The target is a UPF0033 domain-containing protein from Pseudomonadota, possibly a single domain of it.

Target sequence: MSDNEQDISVIGSSCPVPLIKLSQAVAEMAQGETLTITGDDPIFEVGVRDFCEANGHEILDVKVHAGGRIEIHIKV

Starting nanobody, numbered sequentially rather than by an antibody scheme: QVQLVESGGGLVQAGGSLRLSCAASGSTADIFPEGWYRQAPGKERELVAAIFIHRGSIYYADSVKGRFTISRDNAKNTVYLQMNSLKPEDTAVYYCAAFNLGILEEYWGQGTQVTVSS

Co-folded model of the target and the binder:
Amino acid sequence: MSDNEQDISVIGSSCPVPLIKLSQAVAEMAQGETLTITGDDPIFEVGVRDFCEANGHEILDVKVHAGGRIEIHIKV
Amino acid sequence: QVQLVESGGGLVQAGGSLRLSCAASGSTADIFPEGWYRQAPGKERELVAAIFIHRGSIYYADSVKGRFTISRDNAKNTVYLQMNSLKPEDTAVYYCAAFNLGILEEYWGQGTQVTVSS
Repeated sequence: MSDNEQDISVIGSSCPVPLIKLSQAVAEMAQGETLTITGDDPIFEVGVRDFCEANGHEILDVKVHAGGRIEIHIKV
Repeated sequence: QVQLVESGGGLVQAGGSLRLSCAASGSTADIFPEGWYRQAPGKERELVAAIFIHRGSIYYADSVKGRFTISRDNAKNTVYLQMNSLKPEDTAVYYCAAFNLGILEEYWGQGTQVTVSS
């Protein structure tokens, strides 16, 4: 039973909305905390990877699902 | 504040080429992906190509892969879209866009018309 870990869905949203929501979520997190964000924008994964490199966050896992949905697990 | 100025659009025969330019003025320190979008009459705006500043990753829509090339000249703060093997289906207004996540701002150019005749 999972709780307390942030799980954000930006399915149906396109750039820059997924990254805005990721940035807002990360701003409220302490270093070392984790979140999962899921999106289906064509540049979602590339954008999240670029954001994490710019801000020093670690990508722990990337899961590819049907319909272009990509789930990314991030350590802040 | 960032201002984006597009240029290079025009009328071209099918099979021809055009090079679009998007010059950015102002501070780009926090600018996120720069990209090209297009909107044909009666259709929704769609992403054509994007280039990401930190990793240098590049995206192309399937409809333009192998024909269009995005590149960036960092010294001139300019993004280019080289469009080769143009088709009538590429006819649209092309918009340059950039995003600043630090202040949650979107920047769009005024658009440049590309018309491909058969």

All structures and effects on binding described here are computational predictions, and none has been measured.

In the first trial, F52R in the binder is expected to lower affinity for the target. The binder's Phe52, in CDR2, lies against the target's Ile43, Val46, Gly47 and Asp50. With arginine there, the complex has no reliable modelled arrangement. Arginine could in principle pair with Asp50, but most of this patch is nonpolar and probably suits a flat ring better than a flexible, charged chain. The starting sequence remains the working design.

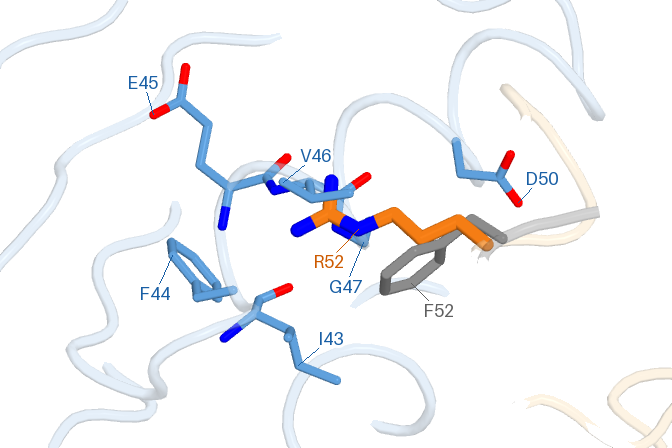
F52R, laid onto the earlier design's pose near the target's Ile43, Val46, Gly47 and Asp50, with the old side chain gray, the new one orange and target residues blue. The close-ups each come from a single predicted structure, whose polar contacts are dashed; the text follows the consensus of the predictions, so the two can differ.

The predicted effect of F52S/L101Y on binding is negative. Serine is too small to cover the patch under the binder's Phe52, while tyrosine brings a bulkier, more polar group to CDR3, where Leu101 meets the target's Leu19. The variant cannot be placed on the target with confidence, and either swap could be responsible.

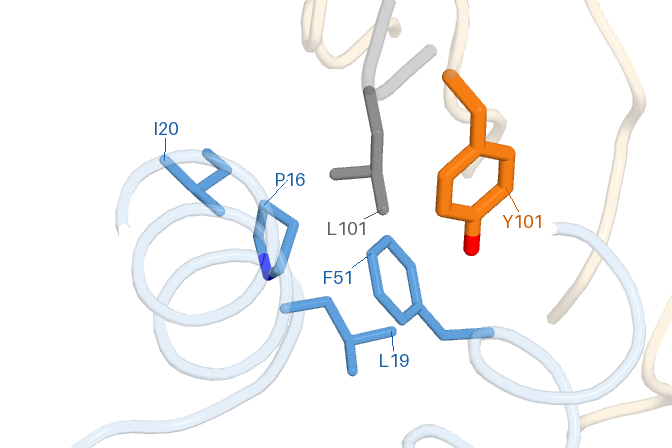
L101Y, laid onto the earlier design's pose, with the target's Pro16, Leu19, Ile20 and Phe51.

With H54M/Y59N, modelled binding weakens. Both swaps are in CDR2. The binder's His54 makes hydrogen bonds to the target's Asp50, one involving backbone, and touches its Ala54. The binder's Tyr59 covers the target's loop residues Pro42 and Ile43. Methionine lacks histidine's polar ring, and asparagine offers little nonpolar surface to that loop. No dependable pose emerges to show which matters more.

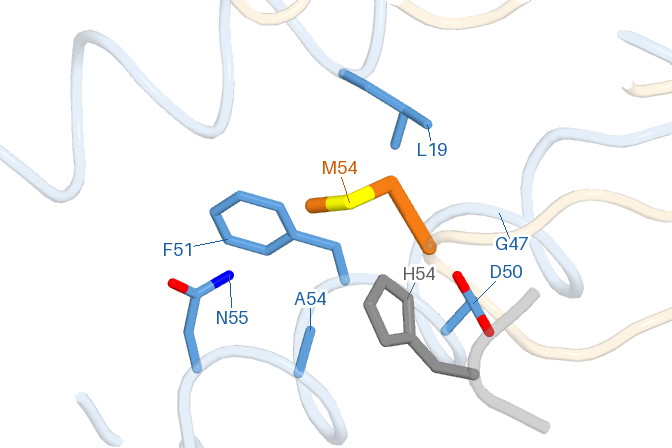
H54M, laid onto the earlier design's pose, with target residues including Asp50, Phe51 and Ala54.

Introducing F32Y/F52W is predicted to reduce binding to the target. The binder's Phe32, in CDR1, rests on the target's Leu19 and Phe51. Both swaps keep an aromatic ring, adding a hydroxyl at position 32 and a second ring at position 52, yet the placement of the complex is again uncertain. At least one of these sites seems to need more than just an aromatic side chain.

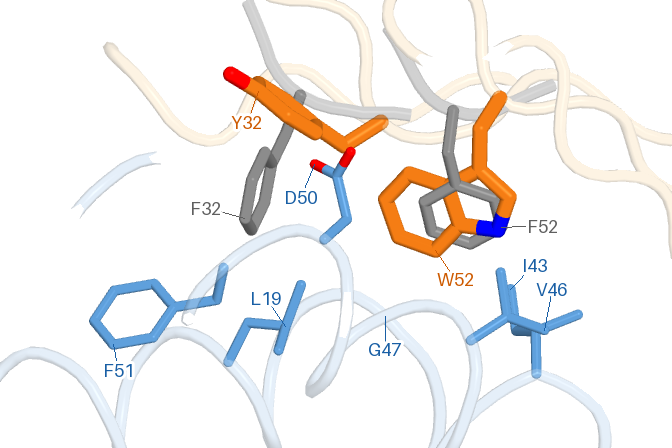
F32Y/F52W with target residues including Leu19, Ile43, Val46, Asp50 and Phe51.

Against the target, P33Y/E106Q makes for a far better binder in the prediction. The binder's Pro33 touches only the target's Cys15, whereas Tyr33 reaches Leu19 and Ile43, bridging a helix and a loop. In CDR3, Gln106 keeps the contact that Glu106 has with the target's Pro16, without the negative charge. The broader nonpolar contact and the lost charge are both plausible contributors.

CDR2 adjusts as well. The binder's Ala50 meets the target's Ile43, and its Arg55 gains a salt bridge to the target's Asp50. The binder's His54 gives up its hydrogen bonds and packing with Asp50 and touches the target's Glu53. Both swaps enter the working design.

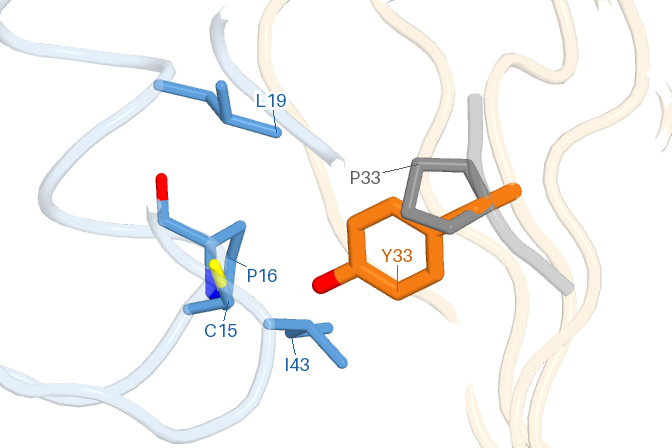
P33Y with the target's Cys15, Pro16, Leu19 and Ile43.

The next trial scores F52L/Y59I, and the verdict is a large predicted loss. The binder's Leu52 keeps the target's Val46 and Asp50 but misses Ile43 and Gly47, which phenylalanine covers. Its Ile59 holds on to the target's Ile43 and trades Pro42 for Val46. The binder's Tyr33 and Phe99 also lose the target's Leu19, and its Ala50 loses Ile43. Both replacements are hydrophobic, which suggests that the breadth of the rings matters too.

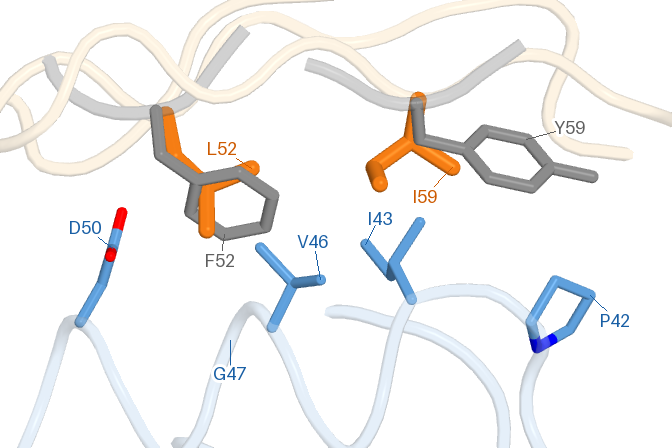
F52L/Y59I with the target's Pro42, Ile43, Val46, Gly47 and Asp50.

H54V/I103V in the binder is expected to raise affinity for the target. In the working design, the binder's His54 lies against the target's Glu53 and Ala54 and no longer hydrogen-bonds to Asp50. Valine packs against Asp50 and Glu53. Next door, the binder's Arg55 loses a salt bridge to Glu53 but gains contact with the target's Arg49 and a backbone hydrogen bond to Asp50. A compact side chain may let CDR2 settle better on this helix. Position 103 in CDR3 has no lasting target contact in either form, though its share cannot be separated out. Both swaps are carried forward.

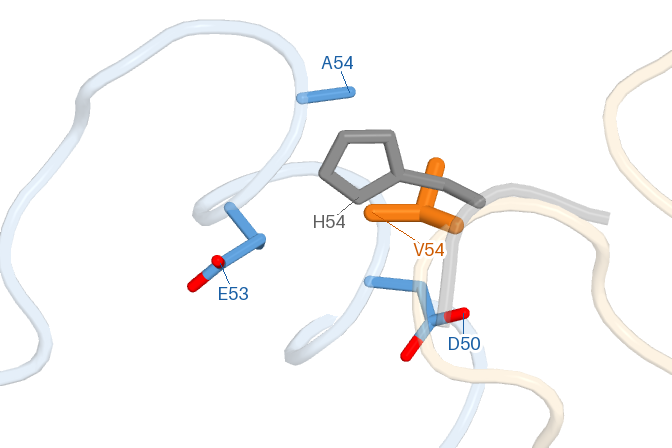
H54V with the target's Asp50, Glu53 and Ala54.

The effect of D30S/I58T on binding is predicted to be neutral. Neither binder position, one in CDR1 and one in CDR2, touches the target consistently before or after, which probably explains the tolerance. The binder's Phe32 picks up the target's Gly47 with no evident benefit. The working design stays as it is.

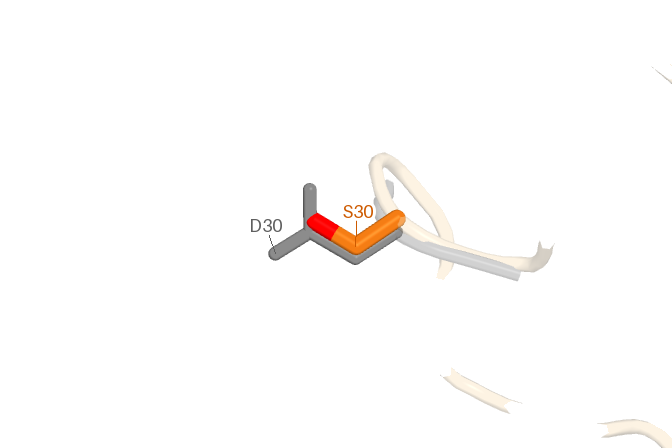
D30S, with no target residue close enough to be drawn.

With Y59I alone, computed binding weakens. As before, the binder's Ile59 touches the target's Ile43 and Val46 and leaves Pro42 uncovered. Its Tyr33 gains the target's Cys15, but that does not compensate. This trial isolates position 59, and it suggests that a ring reaching across both Pro42 and Ile43 is worth more than a branched chain leaning toward the helix.

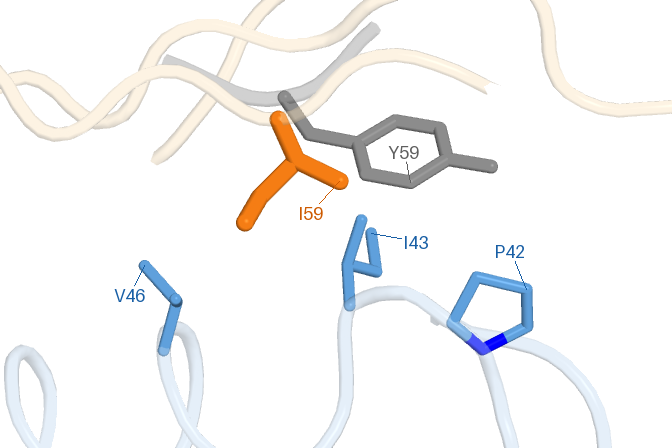
Y59I with the target's Pro42, Ile43 and Val46.

Introducing F32R/Q106Y is expected to lower binding sharply. The binder's Phe32 by now packs against the target's Leu19, Asp50 and Phe51, while Arg32 merely grazes Asp50. The binder's Tyr33 also loses Leu19, and its Val54 loses the target's Asp50 and Glu53. Tyr106 keeps the same contact with the target's Pro16 as glutamine. The contacts therefore point toward the missing ring at position 32, although the two swaps are not tested apart.

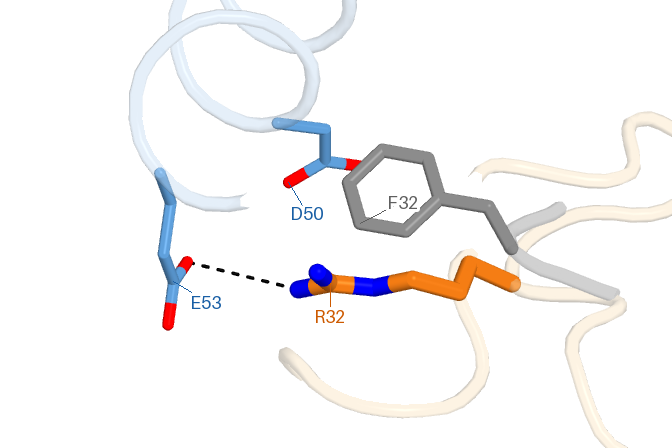
F32R, with the old binder laid onto the new pose, beside the target's Asp50 and Glu53.

Against the target, L104T makes for a much worse binder as modelled. Leu104 in the binder's CDR3 sits on the target's Ile20 and Ser23, and the shorter, more polar threonine hardly reaches either. Elsewhere, the binder's Val54 loses the target's Asp50 and its Tyr33 gains Cys15. Such a large effect from a single swap suggests that a long nonpolar side chain here anchors CDR3 to the helix.

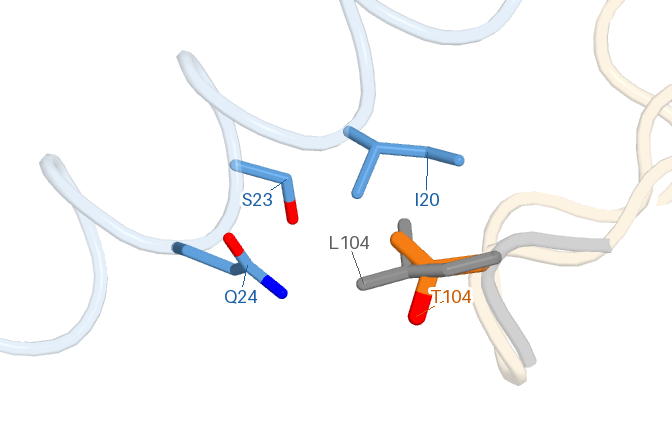
L104T with the target's Ile20, Ser23 and Gln24.

For S57G, the computed verdict is a loss. Ser57 in the binder's CDR2 only brushes the target's Val46 and Asp50, and glycine keeps just the faint contact with Val46. The binder even gains a contact from Tyr33 to the target's Cys15 and a backbone hydrogen bond from Val54 to Asp50. The contacts explain little here. Glycine may loosen the loop, or the serine hydroxyl may be missed.

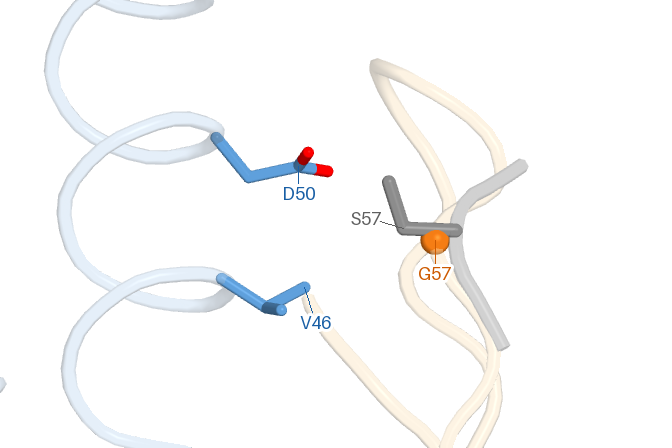
S57G with the target's Val46 and Asp50.

I53L in the binder is expected to increase affinity for the target. Isoleucine and leucine at this CDR2 position are both only marginally in touch with the target's Asp50, so the contacts do not account for the gain. Moving the branch point away from the backbone might ease the shape of the loop between the binder's Phe52 and Val54. Leu53 joins the working design.

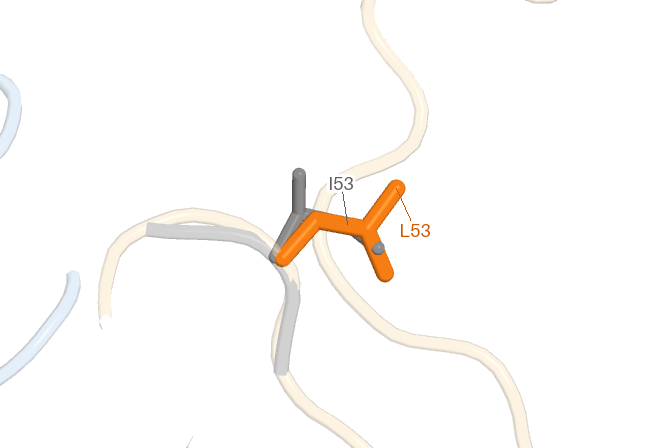
I53L, with no target residue close enough to be drawn.

The modelled effect of F32W/R55N on binding is strongly negative. The binder's Trp32 hydrogen-bonds to the target's Asp50 and still packs on Asp50 and Phe51, but loses Leu19. The binder's Asn55 keeps the backbone hydrogen bond and packing with Asp50, while giving up arginine's salt bridge and its reach to the target's Arg49 and Glu53. One new hydrogen bond apparently cannot repay these losses, and how the cost divides between the swaps is unknown.

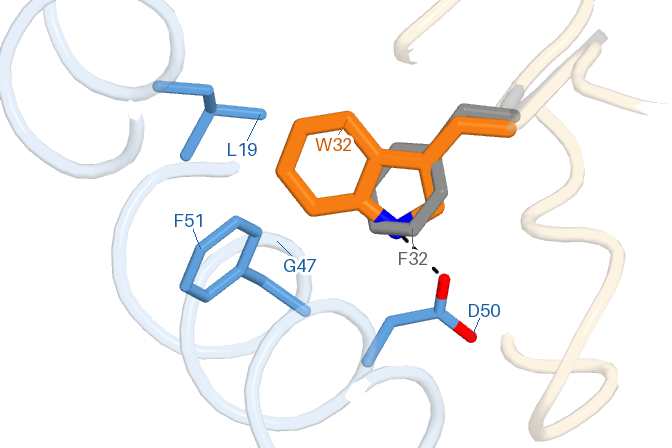
F32W with the target's Leu19, Gly47, Asp50 and Phe51.

With Y33N/S57T, predicted binding holds about steady. The binder's Tyr33 covers the target's Cys15, Leu19 and Ile43, whereas asparagine only skims the first two. Meanwhile the binder's Thr57, with its extra methyl group, packs properly on the target's Val46, and its Val54 gains a backbone hydrogen bond to Asp50. A gain at position 57 may offset a loss at 33, or the tyrosine may matter less than its contacts imply. Neither swap is kept.

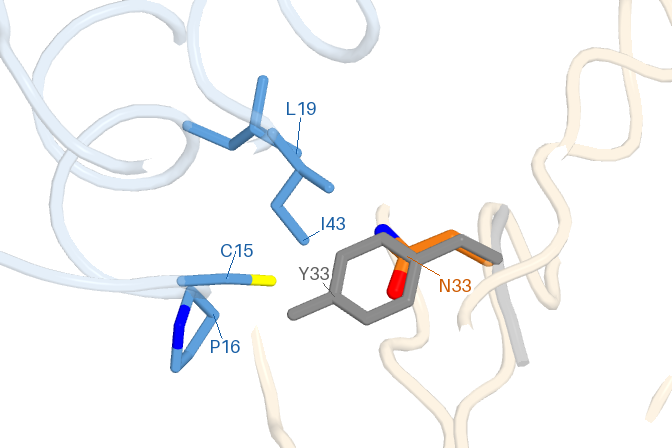
Y33N with the target's Cys15, Pro16, Leu19 and Ile43.

Introducing L53K/S57A is predicted to lower binding to the target. The binder's Lys53 stays at the fringe of the target's Asp50, as leucine does, and forms no salt bridge with it. The binder's Ala57, like glycine earlier, retains only a light touch on the target's Val46. Both of those variants lack a hydroxyl at position 57, which hints at a role for it, but the lysine could equally be the cause here.

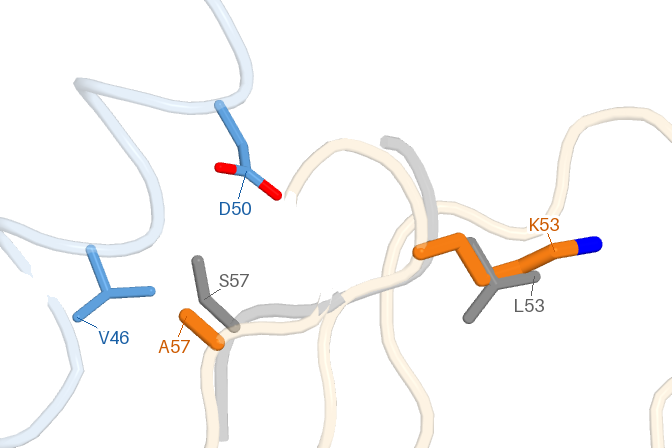
L53K/S57A with the target's Val46 and Asp50.

Against the target, V54A/F99H makes for a far poorer binder by prediction. Phe99 in the binder's CDR3 spans the target's Pro16, Leu19 and Ile20, while the more polar histidine keeps only Pro16. At binder position 54, valine packs on the target's Asp50, Glu53 and Ala54, and alanine scarcely reaches Asp50 and Ala54. The binder's Arg55 also loses the target's Arg49 and the salt bridge to Asp50. Leu101 of the binder picks up the target's Leu19 as Tyr33 lets it go. Packing thins on both target helices at once, so neither swap can take the blame alone.

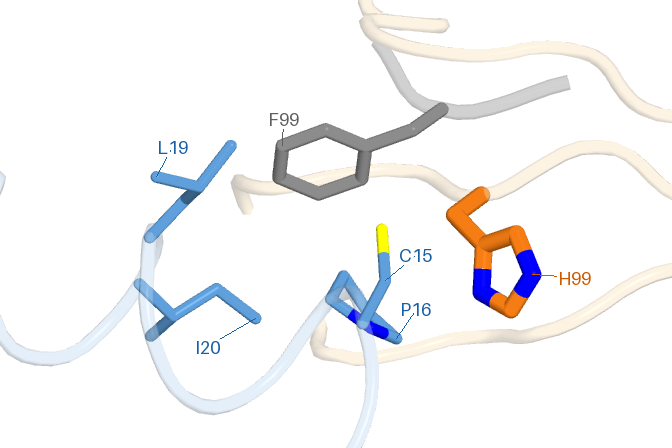
F99H with the target's Cys15, Pro16, Leu19 and Ile20.

The best design overall is the working design carrying P33Y/I53L/H54V/I103V/E106Q. It is predicted to bind far better than the starting nanobody, with a confidently modelled interface.

Final sequence: QVQLVESGGGLVQAGGSLRLSCAASGSTADIFYEGWYRQAPGKERELVAAIFLVRGSIYYADSVKGRFTISRDNAKNTVYLQMNSLKPEDTAVYYCAAFNLGVLEQYWGQGTQVTVSS

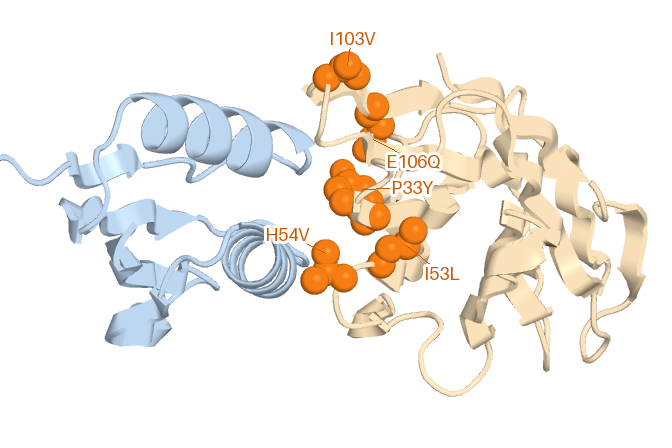
The whole final complex, with the target pale blue, the binder pale orange and the side chains that differ from the start as orange spheres.

On this target, the predictions favor broad nonpolar coverage of two helices and the neighbouring loops. The clearest evidence comes from single swaps in the binder: Phe52 suits the target's Ile43, Val46 and Gly47, Tyr59 suits its Pro42 and Ile43, and Leu104 suits its Ile20 and Ser23. Paired swaps also point to the binder's Phe32 on the target's Leu19 and Phe51, and to its Phe99 on Pro16, Leu19 and Ile20. The binder's Leu47 and Leu101 add contacts with the target's Ile43 and Phe51, respectively. Tyr33 and Gln106 are favored as a pair, though asparagine at 33 is tolerated alongside Thr57.

Around the target's Asp50 and Glu53, the predictions favor a CDR2 with leucine at 53, a compact valine at 54, arginine at 55 to supply the salt bridge, and a small hydroxyl-bearing residue at 57. They argue against putting arginine in place of the rings at binder positions 32 and 52 just because Asp50 is near, against trading the interface rings for smaller or larger side chains, and against a short polar residue at 104 or glycine at 57.